The target is a cupin domain protein. Its site combines strand residues (S25, R27, Q38, T40, V69, S70, V108), loop residues (S18, G22, L23, G42 to G44, D104 to P106) and the helical residues N49 and D50.

Target sequence: MGTYNTAMQKAFLAGSDSDVHGLISKRTVELDGVAVTQVTFGVGARWSNDLKSYAGTELCELPHVAYVVSGTLAVRMADGAEESFPAGHVMLLPPGHDAWTVGDEPCVFIEFSRGNDYYAH

The starting design is a 90-residue minibinder: GLKEEEERFRVMMKGLRKFMKRYRKFKEDAKSGKIKGEEFLELAIRMSAGADAFLEILEYFEKVFAKYDSKLAKEIRKKLEEARRFFDSV

Computed backbone of the complex, before any changes:
């Protein structure tokens, strides 16, 4: 049994430094081992165009649990399944996907992860 | 390459113009009471997030073009400041 941190924590997500890859940008804070990332997919952004070379994999292999704040994200899984996630939706994305912005507005979403070694090599 | 970034910029600018029209309508509808309560809050969050995203994207393109076309980069900076004022207006 582990011990729990009993202190409250907070962080200012919008004030953190952005990590920018083409039309995709990310701002991450970490609270007690939970990473919270605001991701922006610009108009015309696609993971396979903007992040694939940095990630070093054919498809995004990171699972995602995320809430869509604005815009719409489209996702295609390795098996060809596709889905769109407009604002107000929570996404559960298994590993092995590509993703892109739908339409003429950016997609902004907040994702949550624990122990995420995001694109570490 | 640069031609691809120019095309992506053009697409983004078309989207920004459409978004600004929706943003203006949102402000008008909020002022007139056509939208209020929970609907107002949800739309305000979405509009604010979208506005911030467009400003960030304009900043990206300014940096991209600063290396190749300083006149275009300066025009993008001017549009960024205009857009910021528009989103901050009542």

Every effect described here rests on a computed assessment of a predicted interface, so neither structures nor outcomes are measured. Each step makes one or more swaps in the incumbent, the best binder so far, and is compared with it.

Problem: What follows from swapping Y to T at position 60, in binder helix 2?

Solution: Predicted binding stays about level, and the incumbent remains. Y60 lies against target G22 and L23, while the shorter threonine only grazes target V20 and G22. The ring's contacts appear dispensable.

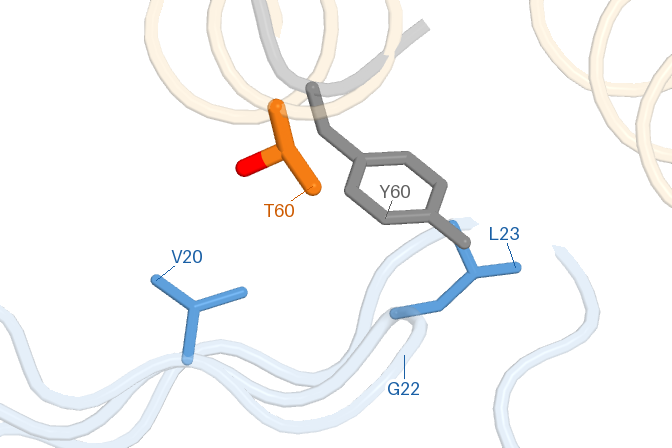
Y to T at position 60, with the old side chain in gray, the new one in orange, and target V20, G22 and L23 in blue. Throughout, dashed lines are the polar contacts of just the one model drawn; the discussion ignores those that don't recur across predictions.

Problem: How does the binder fare with M to F at position 12 and E to I at position 56?

Solution: It underperforms severely in silico. In the incumbent, M12 on helix 1 brushes target V43, and E56 on helix 2 forms a hydrogen bond with target S25 and a salt bridge with target R27. Isoleucine can make neither bond, but the variant has no reliable modelled placement, and this step cannot separate the two swaps.

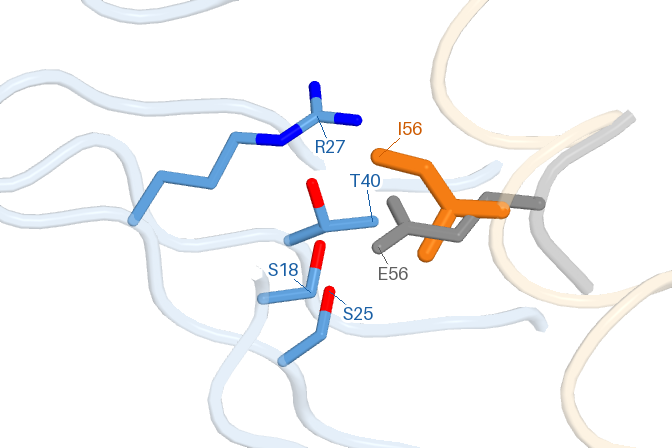
E to I at position 56, beside target S18, S25, R27 and T40.

Problem: What is the effect of F to H at position 54, in helix 2?

Solution: The predicted effect is negative. F54 rests on target V43, E105 and P106. A smaller, more polar ring may suit the valine and proline less well, though the new complex is too uncertain to show this.

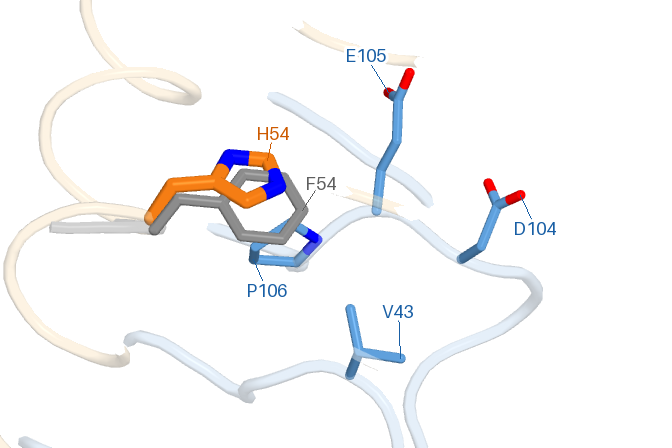
F to H at position 54, with target V43, D104, E105 and P106.

Problem: Does R to T at position 46, in helix 2, change anything?

Solution: The swap is about neutral in silico and is not kept. R46 touches target A87, whereas threonine hydrogen-bonds to the backbone of target V69 and meets target S70 through packing and a backbone hydrogen bond. The trade seems even.

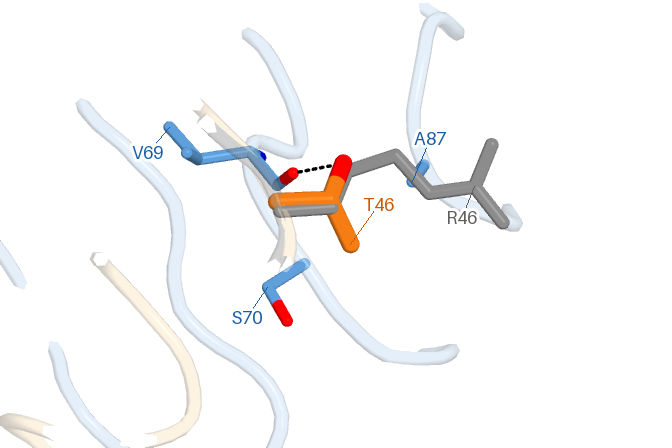
R to T at position 46, near target V69, S70 and A87.

Problem: What comes of G to L at position 50, in helix 2?

Solution: Predicted binding hardly moves, so glycine stays. Leucine fills out glycine's faint contacts with target S70 and P106 and reaches target E105. Meanwhile, binder F19 and R22 stop packing against E105, and R22 loses its salt bridge to target D104, which may offset the gain.

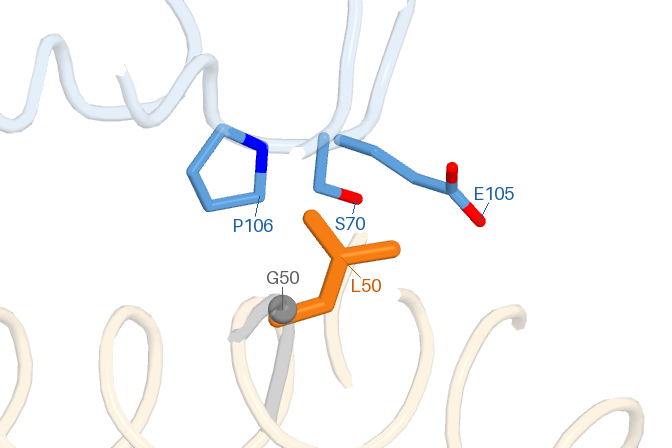
G to L at position 50, with target S70, E105 and P106.

Problem: How does A to Q at position 49, in helix 2, compare with the incumbent?

Solution: It is predicted to impair binding. A49 sits just within reach of target V69, S70 and V108. A polar amide may be a poor partner for the two valines, but without a dependable pose that remains a guess.

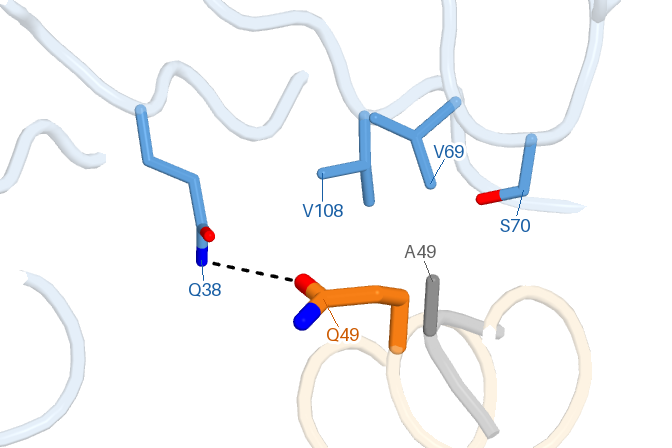
A to Q at position 49, facing target Q38, V69, S70 and V108.

Problem: What happens with I to Q at position 57, in helix 2?

Solution: The variant outperforms in silico and becomes the incumbent. I57 leans on target G42 and P106. Glutamine lies against target L23, G42 and V43 and hydrogen-bonds to the V43 backbone. Satisfying a polar group on this loop plausibly outweighs the packing that binder F19 and F54 lose with target E105.

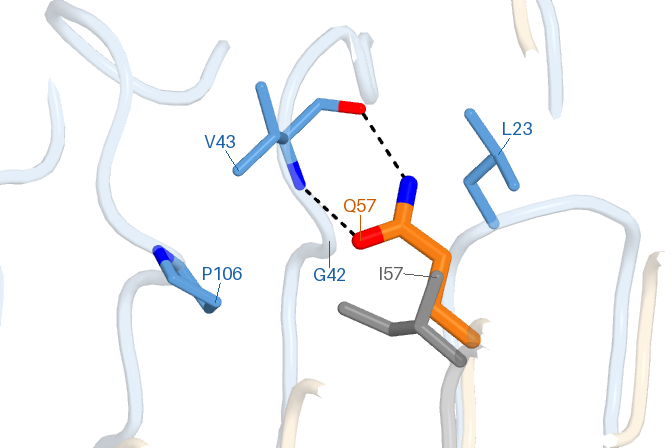
I to Q at position 57, among target L23, G42, V43 and P106.

Problem: With binder Q57 in place, what does G to L at position 50 do?

Solution: Again the predicted effect is negligible, and glycine is retained. Leucine presses against target S70, E105 and P106, where glycine makes little contact. No losses appear elsewhere this time, so filling this space seems to add little.

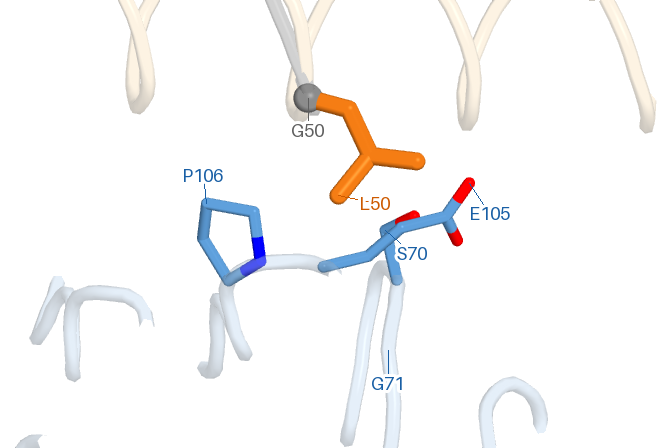
G to L at position 50, beside target S70, G71, E105 and P106.

Problem: What is the result of A to Y at position 49?

Solution: This swap is predicted to boost binding and is carried forward. Tyrosine covers target V69 and V108, which alanine scarcely reaches, and its ring probably suits these nonpolar strand residues better than glutamine does. Binder F19 also regains target E105, while binder R46 leaves target A87 for a salt bridge with E105.

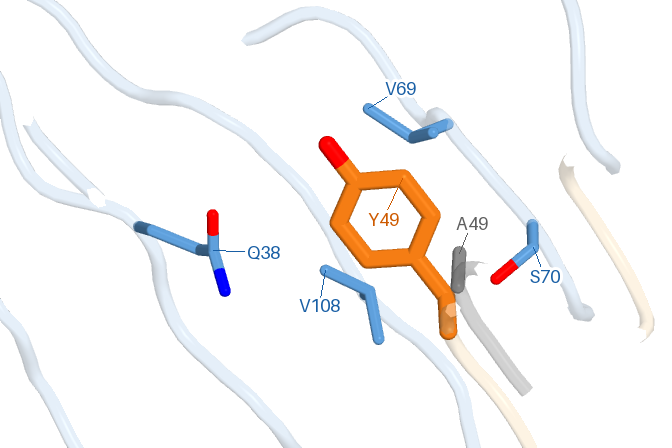
A to Y at position 49, with target Q38, V69, S70 and V108.

Problem: How does a charge reversal in helix 1, R to E at position 8, turn out?

Solution: It roughly ties with the incumbent in silico and is not adopted. R8 touches target L23, hydrogen-bonds to the backbone of target G44 and pairs with the charge of target D50. Glutamate keeps only the L23 contact. Either those bonds matter little or other shifts compensate, such as a new hydrogen bond from binder E56 to target S18.

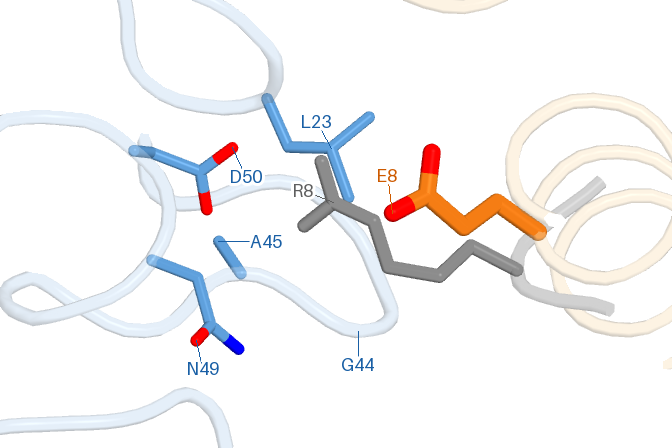
R to E at position 8, near target L23, G44, N49 and D50.

Problem: What does Y to W at position 49 bring?

Solution: Binding is predicted to diminish. Tryptophan keeps tyrosine's contacts with target V69 and V108 and adds target Q38 and S70. Elsewhere, binder K18 gains packing with target D104 and binder F19 loses target E105. The larger ring may disturb how the binder sits, despite touching more of the target.

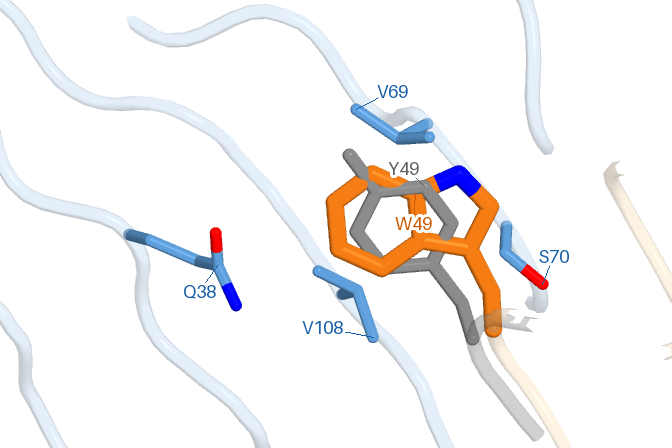
Y to W at position 49, facing target Q38, V69, S70 and V108.

Problem: What about R to Y at position 8?

Solution: The design underperforms in silico. Tyrosine stays against target L23 but gives up arginine's bonds to target G44 and D50. Glutamate loses the same bonds with no clear penalty, so these contacts do not explain the difference.

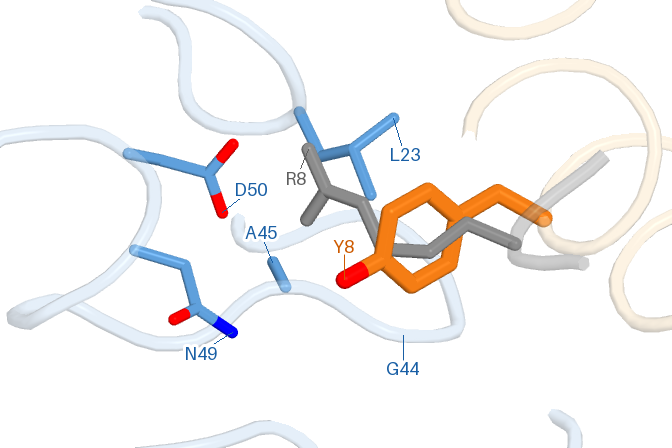
R to Y at position 8, with target L23, G44, N49 and D50.

Problem: How do F to Y at position 54 and Y to L at position 60 fare together?

Solution: Their predicted effect is negative. Y54 keeps target P106 and hydrogen-bonds to the backbone of target D104, but leaves target V43. L60 touches target V20 and L23 instead of G22 and L23. Salt bridges from binder R22 to target D104 and from binder R46 to target E105 also disappear. Neither swap can be blamed alone.

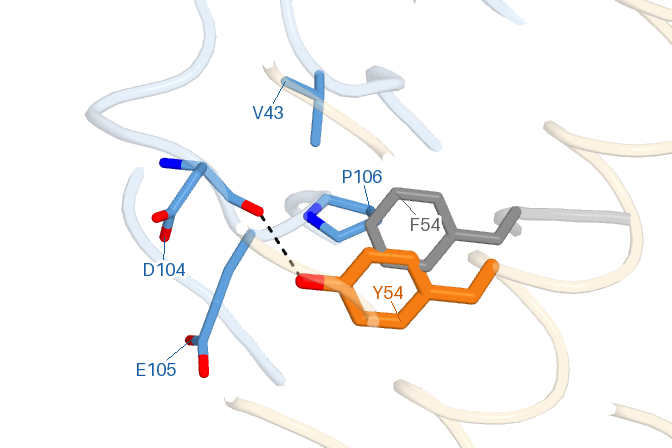
F to Y at position 54, beside target V43, D104, E105 and P106.

Problem: What follows from E to T at position 4, in helix 1, with F to I at position 54?

Solution: The pair is predicted to impair binding. Position 4 loses a faint touch on target N49, and I54 holds target P106 but not V43. Binder R8, R22 and R46 each lose an interaction too. Isoleucine may be too short to replace the ring, although its effect is not isolated.

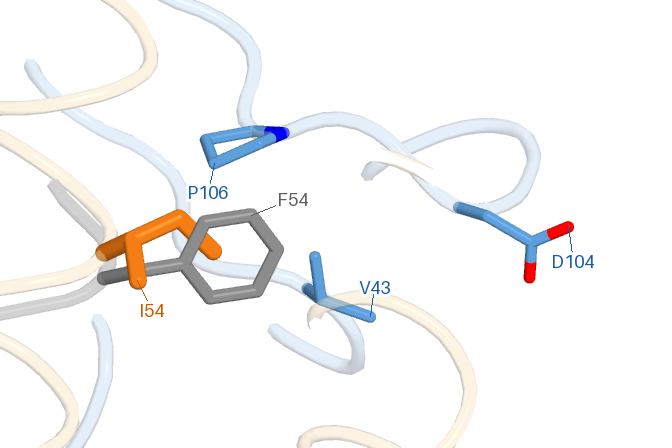
F to I at position 54, with target V43, D104 and P106.

Problem: What is the outcome of E to L at position 4 plus G to R at position 50?

Solution: This variant underperforms in silico. L4, like E4, merely skims target N49. Where glycine grazes target P106, R50 hydrogen-bonds to target S70 and forms a salt bridge with target E105. However, binder F19 and R22 lose their packing against E105, and R22 its bridge to target D104. The arginine may compete with helix 1 for this loop, but leucine at 50 causes the same losses in the starting design without penalty, so the cause is unclear.

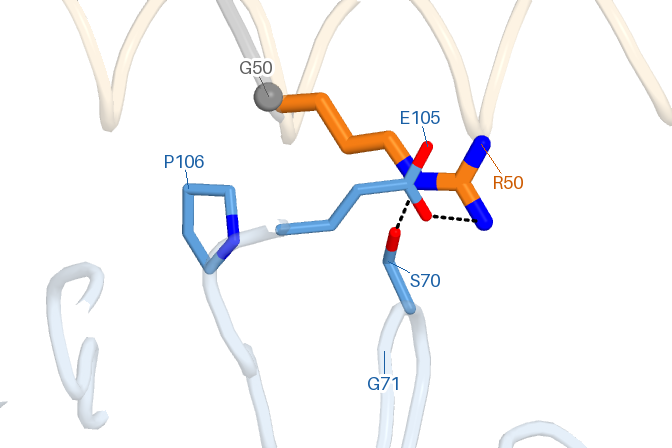
G to R at position 50, near target S70, G71, E105 and P106.

Problem: How does the binder respond to S to Q at position 48 and E to A at position 56, both in helix 2?

Solution: The predicted effect is negative. Neither residue at position 48 has a lasting contact with the target, while A56 forfeits the bonds to target S25 and R27. That loss is the likelier cause, though the swaps come together.

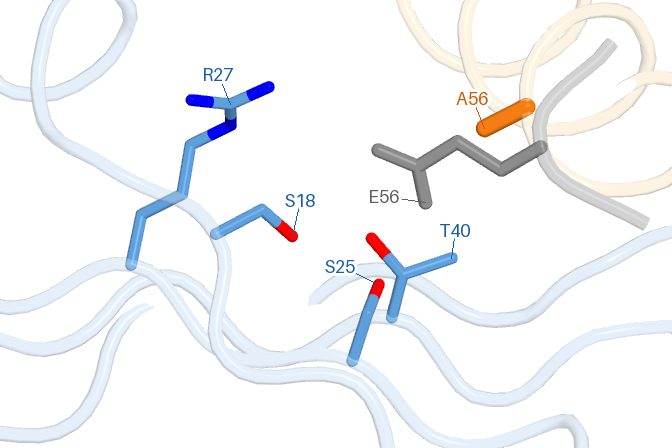
E to A at position 56, with target S18, S25, R27 and T40.

Problem: What does E to N at position 56 do by itself?

Solution: It is predicted to diminish binding sharply. Shorter and uncharged, asparagine makes no salt bridge with target R27 and only brushes target S25. Binder F19 also slips off target E105. This single swap suggests that glutamate's charge and reach matter greatly here.

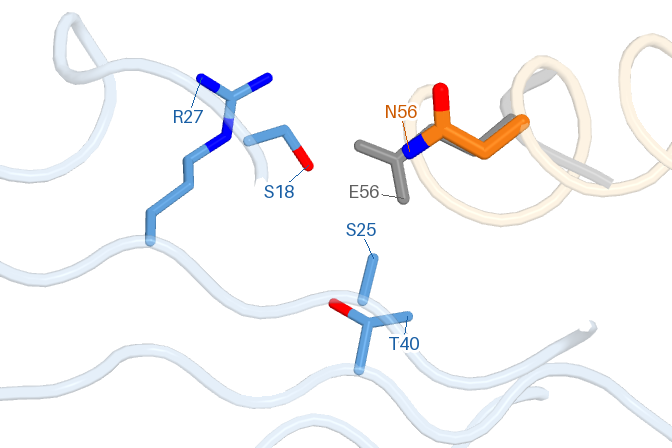
E to N at position 56, beside target S18, S25, R27 and T40.

Problem: What comes of F to Y at position 9 and G to A at position 15, both in helix 1?

Solution: Together they are predicted to improve binding, and both enter the incumbent. Position 9 has no stable target contact before or after. G15 hardly meets target D104, whereas alanine nestles against target V43 and D104. Its methyl group may fill a small gap and steady the helix, but the credit cannot be divided between the swaps.

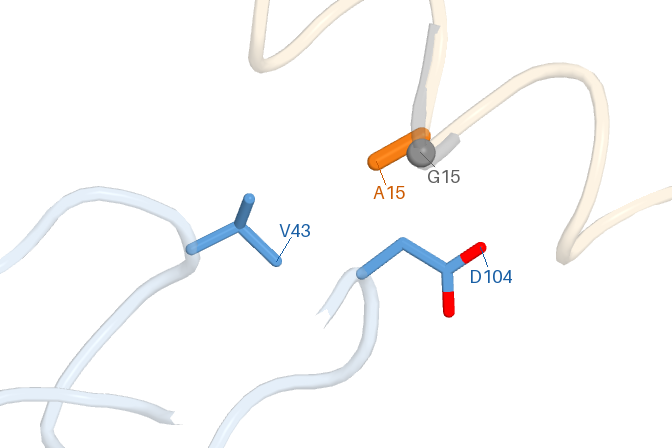
G to A at position 15, with target V43 and D104.

Problem: What is the effect of E to M at position 5, in helix 1, with Y to T at position 60?

Solution: Predicted binding is essentially unchanged, and the incumbent stands. Neither residue at position 5 engages the target consistently. T60 again trades tyrosine's packing for light touches on target V20 and G22, and binder Q57 loses target L23, at little apparent cost.

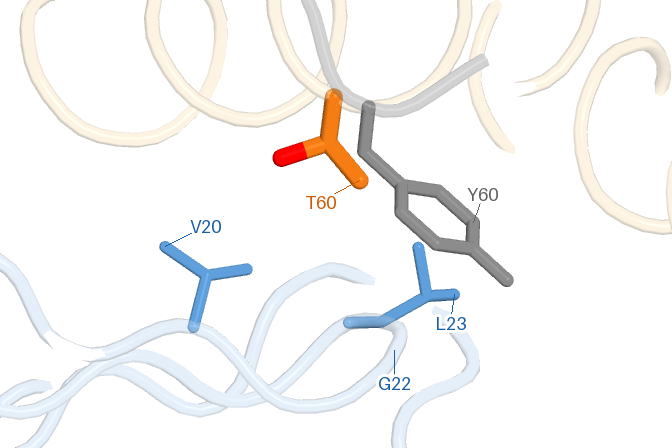
Y to T at position 60, near target V20, G22 and L23.

The best design overall carries F to Y at position 9, G to A at position 15, A to Y at position 49 and I to Q at position 57. It far outperforms the start in silico, and its interface is predicted with confidence.

Final sequence: GLKEEEERYRVMMKALRKFMKRYRKFKEDAKSGKIKGEEFLELAIRMSYGADAFLEQLEYFEKVFAKYDSKLAKEIRKKLEEARRFFDSV

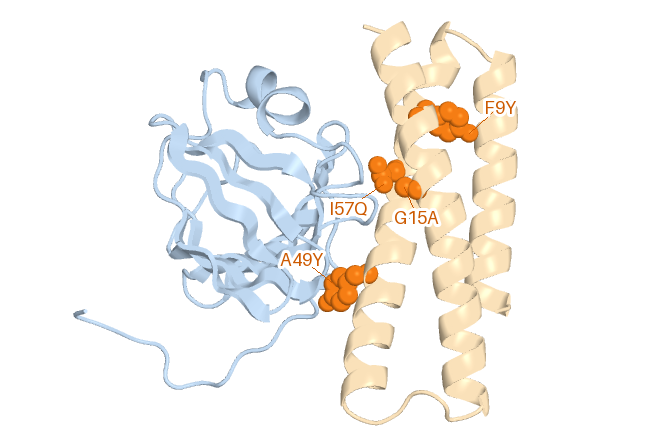
The final complex, with the target in pale blue, the binder in pale orange, and side chains that differ from the start as orange spheres.

The predictions favor, most clearly, glutamate at binder position 56 to pair with target S25 and R27. Also on helix 2, they favor glutamine at 57 for the backbone of target V43, phenylalanine at 54 across target V43 and P106, and tyrosine at 49 over target V69 and V108. On helix 1, they favor alanine at 15, tested only alongside tyrosine at 9. Binder K18, R22 and R46 supply positive charges for target D104 and E105, although the first two are never varied and R46 is replaceable in the starting design.

The swaps to avoid, by these predictions, are those that remove binder E56, put histidine at 54, place glutamine or tryptophan at 49, or bring tyrosine to 8. Tyrosine or isoleucine at 54 and arginine at 50 are suspect, but appear only in paired swaps. Threonine at 60, leucine at 50 and glutamate at 8 are tolerated without predicted gain.